Researcher: The target is an ATP synthase F1 complex delta/epsilon subunit N-terminal domain-containing protein, with this sequence: MKLKVRIITPNGLFVDDKEYDSAYIQTTDGDMTILPMHAPIVSTLKIGTVTLADGSNKEHIHVHRGLVKIDANGIKIITERLYLVDDSGIRKETPAHL

The starting binder is an antibody Fv, with these heavy and light variable domains: VH: QVQLQESGPGLVKPSETLSLTCTVSGFSISNKFLHWVRQAPGKGLEWLGVIFGEGIDAYNTPFTSRLTISVDTSKNQFSLKLSSVTAADTAVYYCARSDDNAFGHWGQGTLVTVSS VL: EIVLTQSPDFQSVTPKEKVTITCRASQSIDDELHWYQQKPDQSPKLLIKHVSTLESGIPSRFSGSGSGTDFTLTINSLEAEDAATYYCQQSYESPDTFGQGTKLEIK

Co-folded model of the target and the binder:
Amino acid sequence: MKLKVRIITPNGLFVDDKEYDSAYIQTTDGDMTILPMHAPIVSTLKIGTVTLADGSNKEHIHVHRGLVKIDANGIKIITERLYLVDDSGIRKETPAHL
Amino acid sequence: QVQLQESGPGLVKPSETLSLTCTVSGFSISNKFLHWVRQAPGKGLEWLGVIFGEGIDAYNTPFTSRLTISVDTSKNQFSLKLSSVTAADTAVYYCARSDDNAFGHWGQGTLVTVSS
Amino acid sequence: EIVLTQSPDFQSVTPKEKVTITCRASQSIDDELHWYQQKPDQSPKLLIKHVSTLESGIPSRFSGSGSGTDFTLTINSLEAEDAATYYCQQSYESPDTFGQGTKLEIK
């Protein structure tokens, strides 16, 4: 079973309902790893890195202030500023969408 | 051209619900962070909450039990309802849009007085 | 929540002088600090976002600086139209918070 991920910016969908094994997020209510069929949560994001894992592949996304909504259908992340980083946290080129 | 305009009753009785609407033009509200901010007479600015789309919202801690922000995308409007008001809720209420986390667009504000 | 403390609360200033307003955050907020001007009976107006980025249409006599916890708004060569209350605001962490304001008057 996979986690459906949507990441929304004012310029459009950066991640459009793509599936991952998990999402690691940093929220004002605590840092957490989100798995499929998670109980409902609505929270605010701290500035930090969201990590989306799919097997051995990871996407690291630095996000600024934002909102997160989690339920059994997946996770939605909404932010006005984001960019990709590598495994060391160094900013890399960010496409319009993943 | 981006515009926001608050509307609603200027006088509300204690214990009742304060209800305001922000009408927006020049952009679609479906993909923007939309906020309510208030300012008591002679005081500073207080952030009340934010909404994005339908059902993704966050509120300032003192208001979590009393405040609801909602969106009507068909009318390009978003609304504030604040229940159980007291004189402490007397303020000018602003709607605002953020971009890059800063409030670049504000309504002109509407004074709401809570009085018997 | 993050508390922003402005200084001074009030300042009476002669035209053409340099004015400095400070904002101190109760914790590091990176570059998520913004400045607003509010004239009597008007809504706030964004002057500077992310510490130092001047908004379109704002005169170049306004500038911002700082990092971490200590931030400054500077008005070089104050003009009469700059009489207003100035607020800093952080967007680092919910809830968004504002400083208590700094009122500038012209002598």

Which part of the target forms the site?

Modeller: It spans the strand residues I8, T44, G66, L67, K69, K76, I78 and T79, and the loop residues P10, T28, K46, I47, H64, R65, E80 and R81. Target residues have no prefix, while H: and L: mark the binder's heavy and light chains, each numbered sequentially. All the structures and outcomes we discuss are a structural model's predictions, plausible but untested by experiment.

Researcher: What does H:F33R do in CDR-H1?

Modeller: The starting design cannot be placed reliably on the target, so the phenylalanine's contacts are unknown. The edit is disfavored by the calculation. The arginine variant's placement is also uncertain, leaving no structural explanation, and the starting design remains the parent sequence.

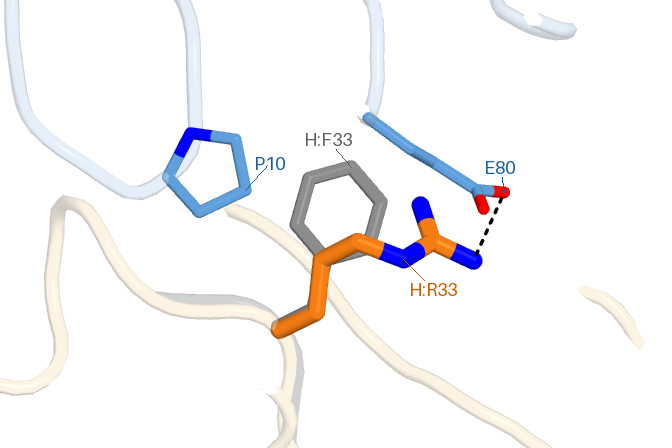
H:F33R near P10 and E80, with the old binder laid onto the new pose, the old side chain gray, the new one orange and target residues blue. Here and below, any dashes link polar atoms that lie close in one sampled model; a bond that most other predictions lack is treated as absent in the text.

Researcher: And L:Y92F, which removes a hydroxyl in CDR-L3?

Modeller: The tyrosine's partners are likewise unknown. This step is predicted to be neutral. The phenylalanine rests against I47, but that brings no clear advantage, and the edit is not kept.

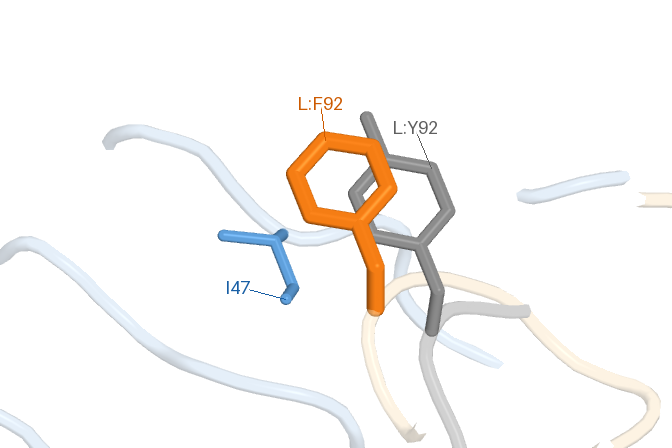
L:Y92F beside target residue I47.

Researcher: What about H:D57S in CDR-H2?

Modeller: Again, no contacts can be assigned to the old residue. The edit is predicted to be beneficial and enters the parent sequence. Serine only grazes V42 and L67, so the gain may come from removing a charge that is costly to bury near hydrophobic residues.

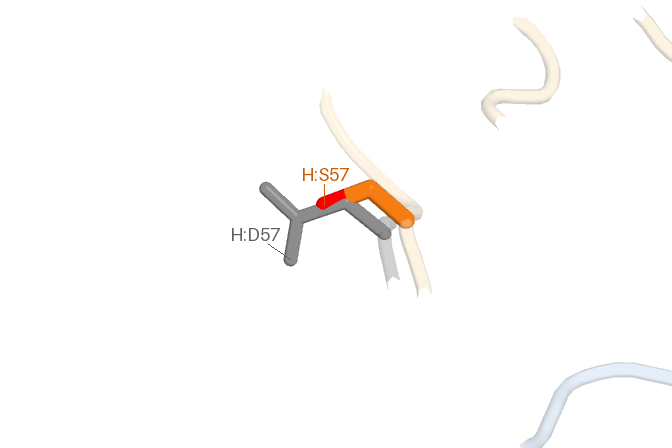
H:D57S, with no target residue close enough to be drawn.

Researcher: How does L:D96Y fare in CDR-L3?

Modeller: The aspartate lies against R65 and forms a salt bridge with it. Tyrosine is computed to be strongly unfavorable, and the binder no longer has a reliable placement. Losing the charge pair probably matters, and the ring may also be hard to accommodate.

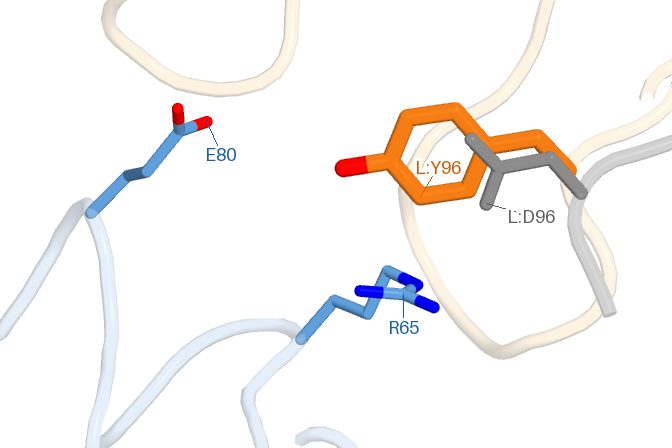
L:D96Y with target residues R65 and E80.

Researcher: What happens with H:N31Y in CDR-H1?

Modeller: The asparagine makes only slight contact with P10 here. The calculation favors neither residue, so it stays. Tyrosine reaches I8, and the L:S91 backbone gains a hydrogen bond to R65, but these additions yield no clear net gain.

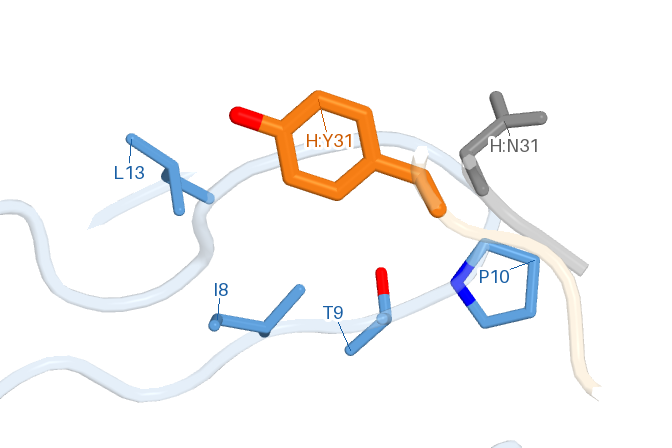
H:N31Y among target residues I8, T9, P10 and L13.

Researcher: And L:S94F in CDR-L3?

Modeller: The serine sits against T44. Phenylalanine is predicted to boost binding greatly and joins the parent sequence. Its ring retains T44 and extends over R65, G66 and L67, probably burying a surface that serine is too small to cover.

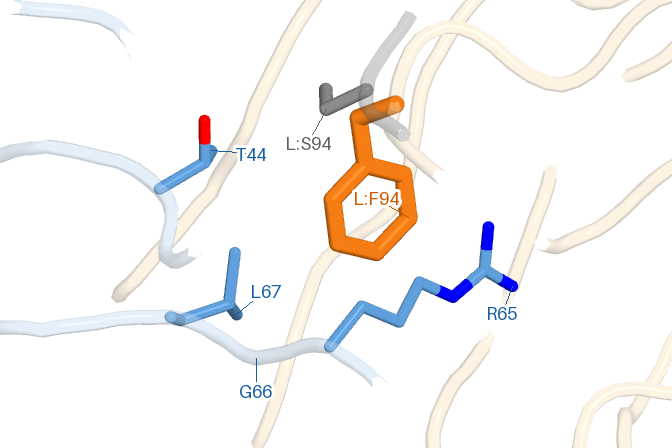
L:S94F with target residues T44, R65, G66 and L67.

Researcher: What does adding a hydroxyl through H:F33Y do?

Modeller: In the current parent sequence, the phenylalanine contacts L67, I78, T79 and E80. The edit is predicted to be deleterious and is dropped. Tyrosine keeps I78 and E80 and hydrogen bonds to the T79 backbone, but leaves L67. Elsewhere, H:I56 meets K76 and H:N101 meets E80, while H:D100 and L:H50 lose their packing against R81. The new hydrogen bond apparently does not repay the disturbed fit.

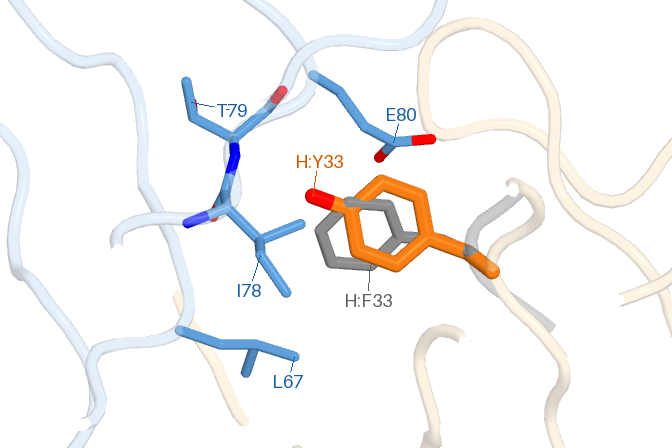
H:F33Y with target residues L67, I78, T79 and E80.

Researcher: How about an amide side chain, with L:D96Q?

Modeller: This replaces the aspartate that pairs with R65. The calculation strongly disfavors it. Glutamine still touches R65 and hydrogen bonds to it, which suggests that an uncharged partner cannot stand in for the salt bridge.

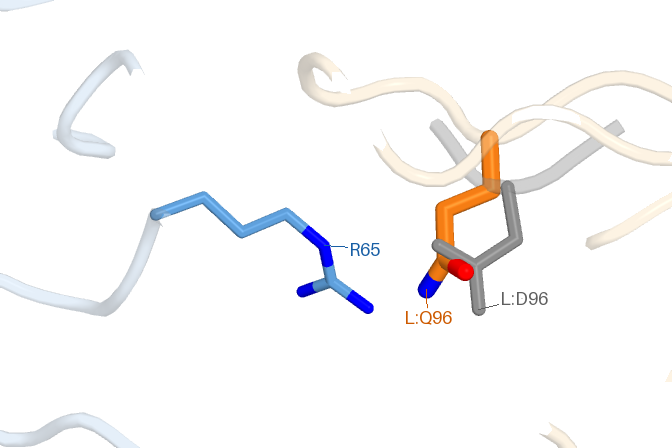
L:D96Q beside target residue R65.

Researcher: And H:F52Y in CDR-H2?

Modeller: The phenylalanine lies on I8 and I78. Tyrosine is predicted to diminish binding, so the parent sequence stands. It touches the same isoleucines, and the contacts do not explain the loss. One possibility is that the hydroxyl gives up water without finding a polar partner.

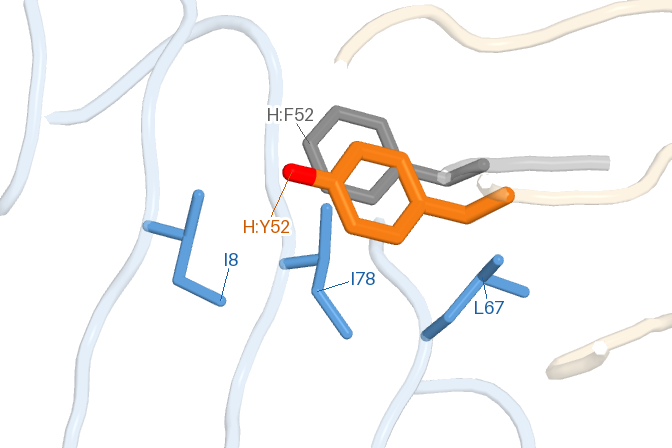
H:F52Y with target residues I8, L67 and I78.

Researcher: What does L:Y92F do in the present parent sequence?

Modeller: The tyrosine now has a defined contact, with I47. The step is computed to make little difference and is not retained. Phenylalanine touches I47 as well, so the hydroxyl seems dispensable.

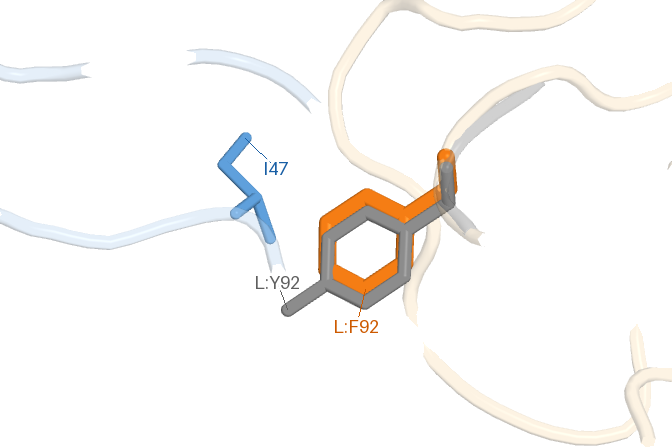
L:Y92F next to target residue I47.

Researcher: And L:Y92A at the same position?

Modeller: That removes the whole ring lying against I47. The edit is strongly favored by the calculation and is carried forward. Alanine still reaches I47, while H:N101 gains a hydrogen bond to the backbone of target H64 and L:E93 settles against K46, although L:H50 loses a hydrogen bond to R81. Since tyrosine and phenylalanine behave alike, ring bulk may be what keeps the surrounding loops from seating well.

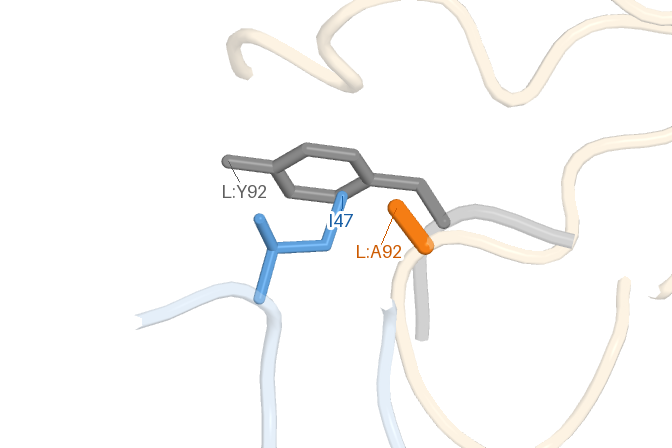
L:Y92A beside target residue I47.

Researcher: What about L:D31W in CDR-L1?

Modeller: The aspartate forms a salt bridge with R81. Replacing it is computed to be unfavorable. Tryptophan finds no consistent contact with the target, so the binder seems to give up a charge pair for nothing in return.

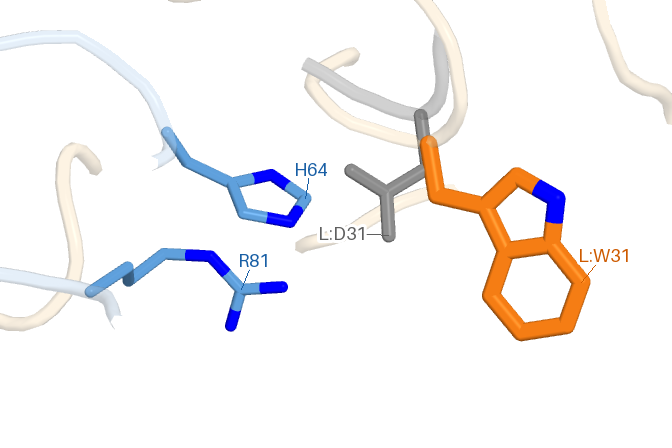
L:D31W with target residues H64 and R81.

Researcher: How does L:F94Y compare with the parent sequence?

Modeller: The phenylalanine covers T44, R65, G66 and L67. Tyrosine is predicted to be neutral, and phenylalanine stays. The new ring covers the same residues. H:F33 gains contact with P10 and the H:D100 backbone hydrogen bonds to E80, while H:N101 loses its packing against R81. The aromatic ring appears to be what counts here.

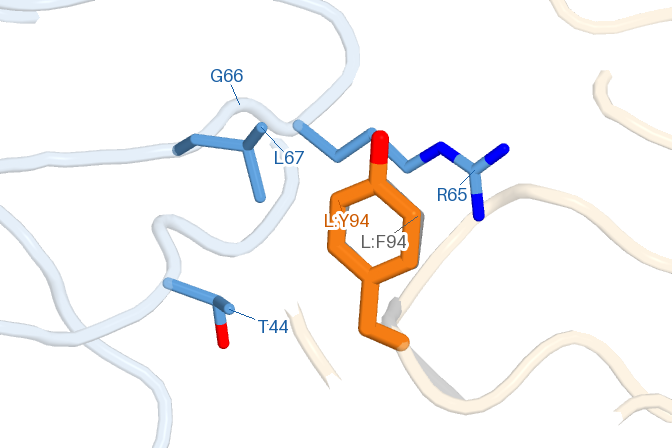
L:F94Y with target residues T44, R65, G66 and L67.

Researcher: And L:S91Q, also in CDR-L3?

Modeller: The serine hydrogen bonds to R65 through its own backbone. This step is disfavored by the calculation. Glutamine preserves that bond and adds both packing and a side-chain hydrogen bond with R65, so the contacts alone do not account for the result. A longer side chain might crowd an arginine that is already engaged.

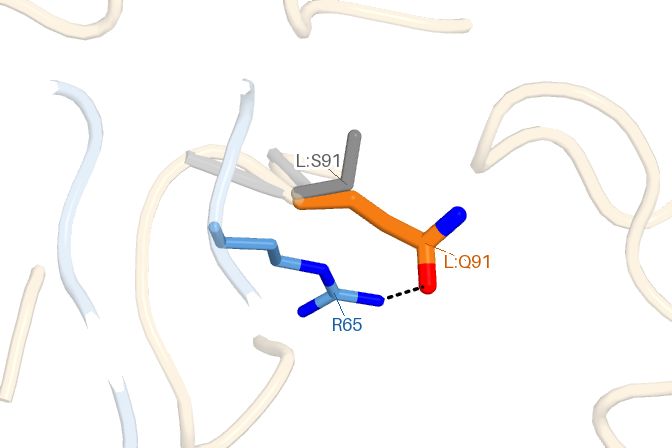
L:S91Q beside target residue R65.

Researcher: What follows from L:E32Y in CDR-L1?

Modeller: The glutamate lies against target H64 and R81, with a hydrogen bond to the histidine and a salt bridge to the arginine. The edit is predicted to diminish binding sharply. Tyrosine keeps only the packing against H64. Hydrogen bonds appear from H:N101 to E80 and from the L:S91 backbone to H64, but those from H:N31 to the P10 backbone and from H:S98 to E80 disappear, and H:F33 leaves L67. Removing this anchor probably shifts the wider interface.

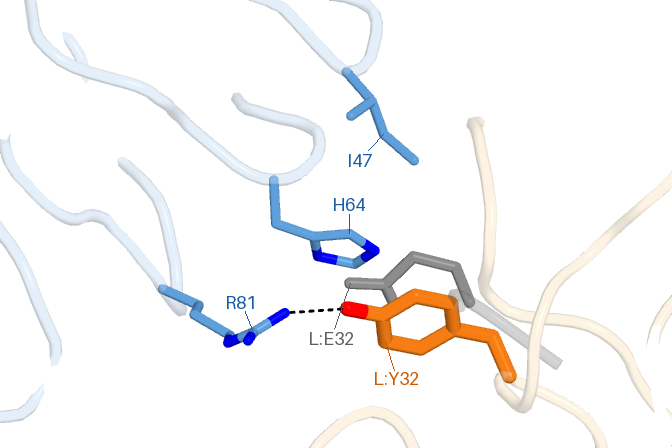
L:E32Y with target residues I47, H64 and R81.

Researcher: What about lengthening an acid in CDR-H3 with H:D99E?

Modeller: The aspartate just brushes E80. The calculation shows no clear preference, so the parent sequence is unchanged. Glutamate's contact with E80 is equally marginal, which may be why its length matters little.

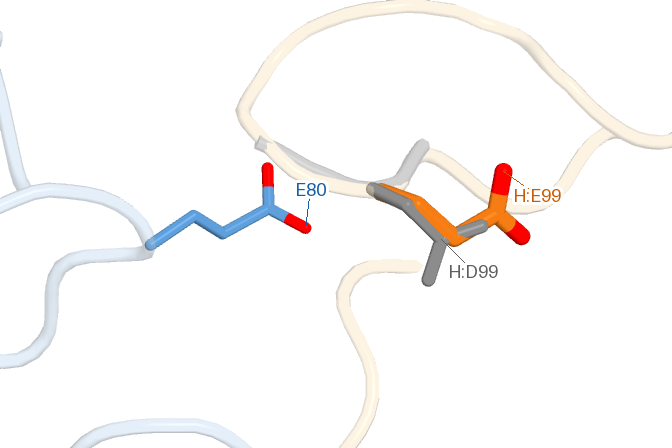
H:D99E near target residue E80.

Researcher: And H:K32I in CDR-H1?

Modeller: The lysine has only a glancing contact with P10. The edit is predicted to be neutral and is left out. Isoleucine also just skims P10, and H:N31 loses its hydrogen bond to the P10 backbone. This edge of the site seems tolerant.

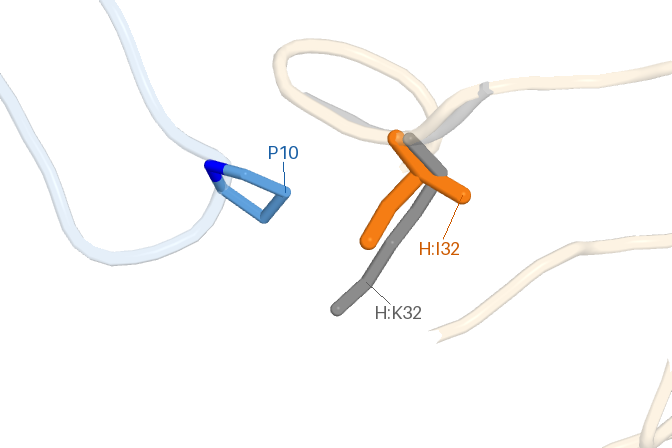
H:K32I near target residue P10.

Researcher: How does L:D96L fare?

Modeller: It puts a hydrophobic side chain in place of the salt bridge partner of R65. Leucine is computed to be unfavorable. It rests against R65, and H:N101 gains packing and a hydrogen bond there, but H:D99 comes close to the like-charged E80. As with tyrosine and glutamine, the missing negative charge is the likely cost.

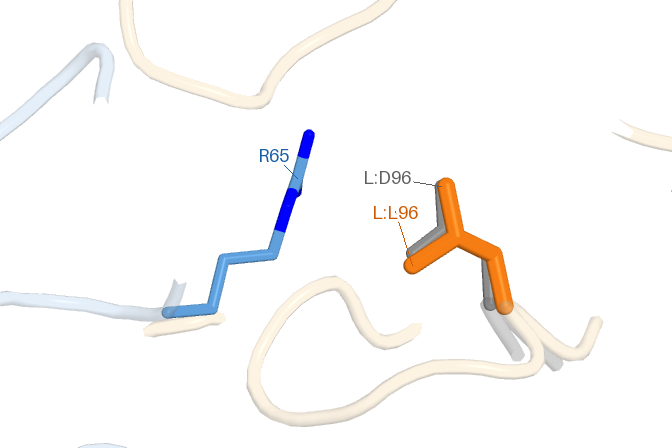
L:D96L beside target residue R65.

Researcher: Which design ranks highest overall?

Modeller: The one carrying H:D57S, L:S94F and L:Y92A. It is strongly favored over the start by the calculation, and its interface is predicted with confidence. Its sequence is: VH: QVQLQESGPGLVKPSETLSLTCTVSGFSISNKFLHWVRQAPGKGLEWLGVIFGEGISAYNTPFTSRLTISVDTSKNQFSLKLSSVTAADTAVYYCARSDDNAFGHWGQGTLVTVSS VL: EIVLTQSPDFQSVTPKEKVTITCRASQSIDDELHWYQQKPDQSPKLLIKHVSTLESGIPSRFSGSGSGTDFTLTINSLEAEDAATYYCQQSAEFPDTFGQGTKLEIK

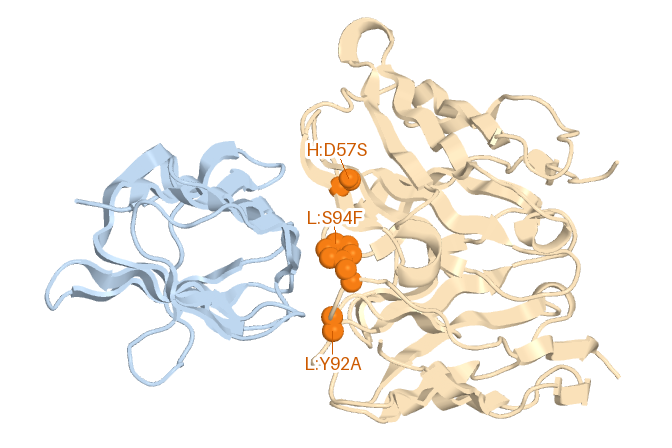
The whole final complex, with the target pale blue, the binder pale orange and the side chains that differ from the start as orange spheres.

Researcher: What does this target want from a binder?

Modeller: The predictions favor acidic side chains facing its arginines: L:D96 for R65, and L:D31 and L:E32 for R81, with L:E32 also engaging target H64. They favor nonpolar cover for the patch around I8, L67 and I78, supplied by H:F33, H:F52 and H:I56. In CDR-L3, they prefer an aromatic ring at L:94, either phenylalanine or tyrosine, a small alanine at L:92 beside I47, and serine over glutamine at L:91, whose backbone already bonds to R65. Serine is also preferred to aspartate at H:57. H:S98 and H:N101 add hydrogen bonds around E80 and H64, though no edit tests them directly.

The predictions argue against trading the salt bridges for uncharged contacts, adding hydroxyls to H:F33 or H:F52, and placing bulk at L:91 or L:92. An extra contact is not by itself a sign of better predicted binding.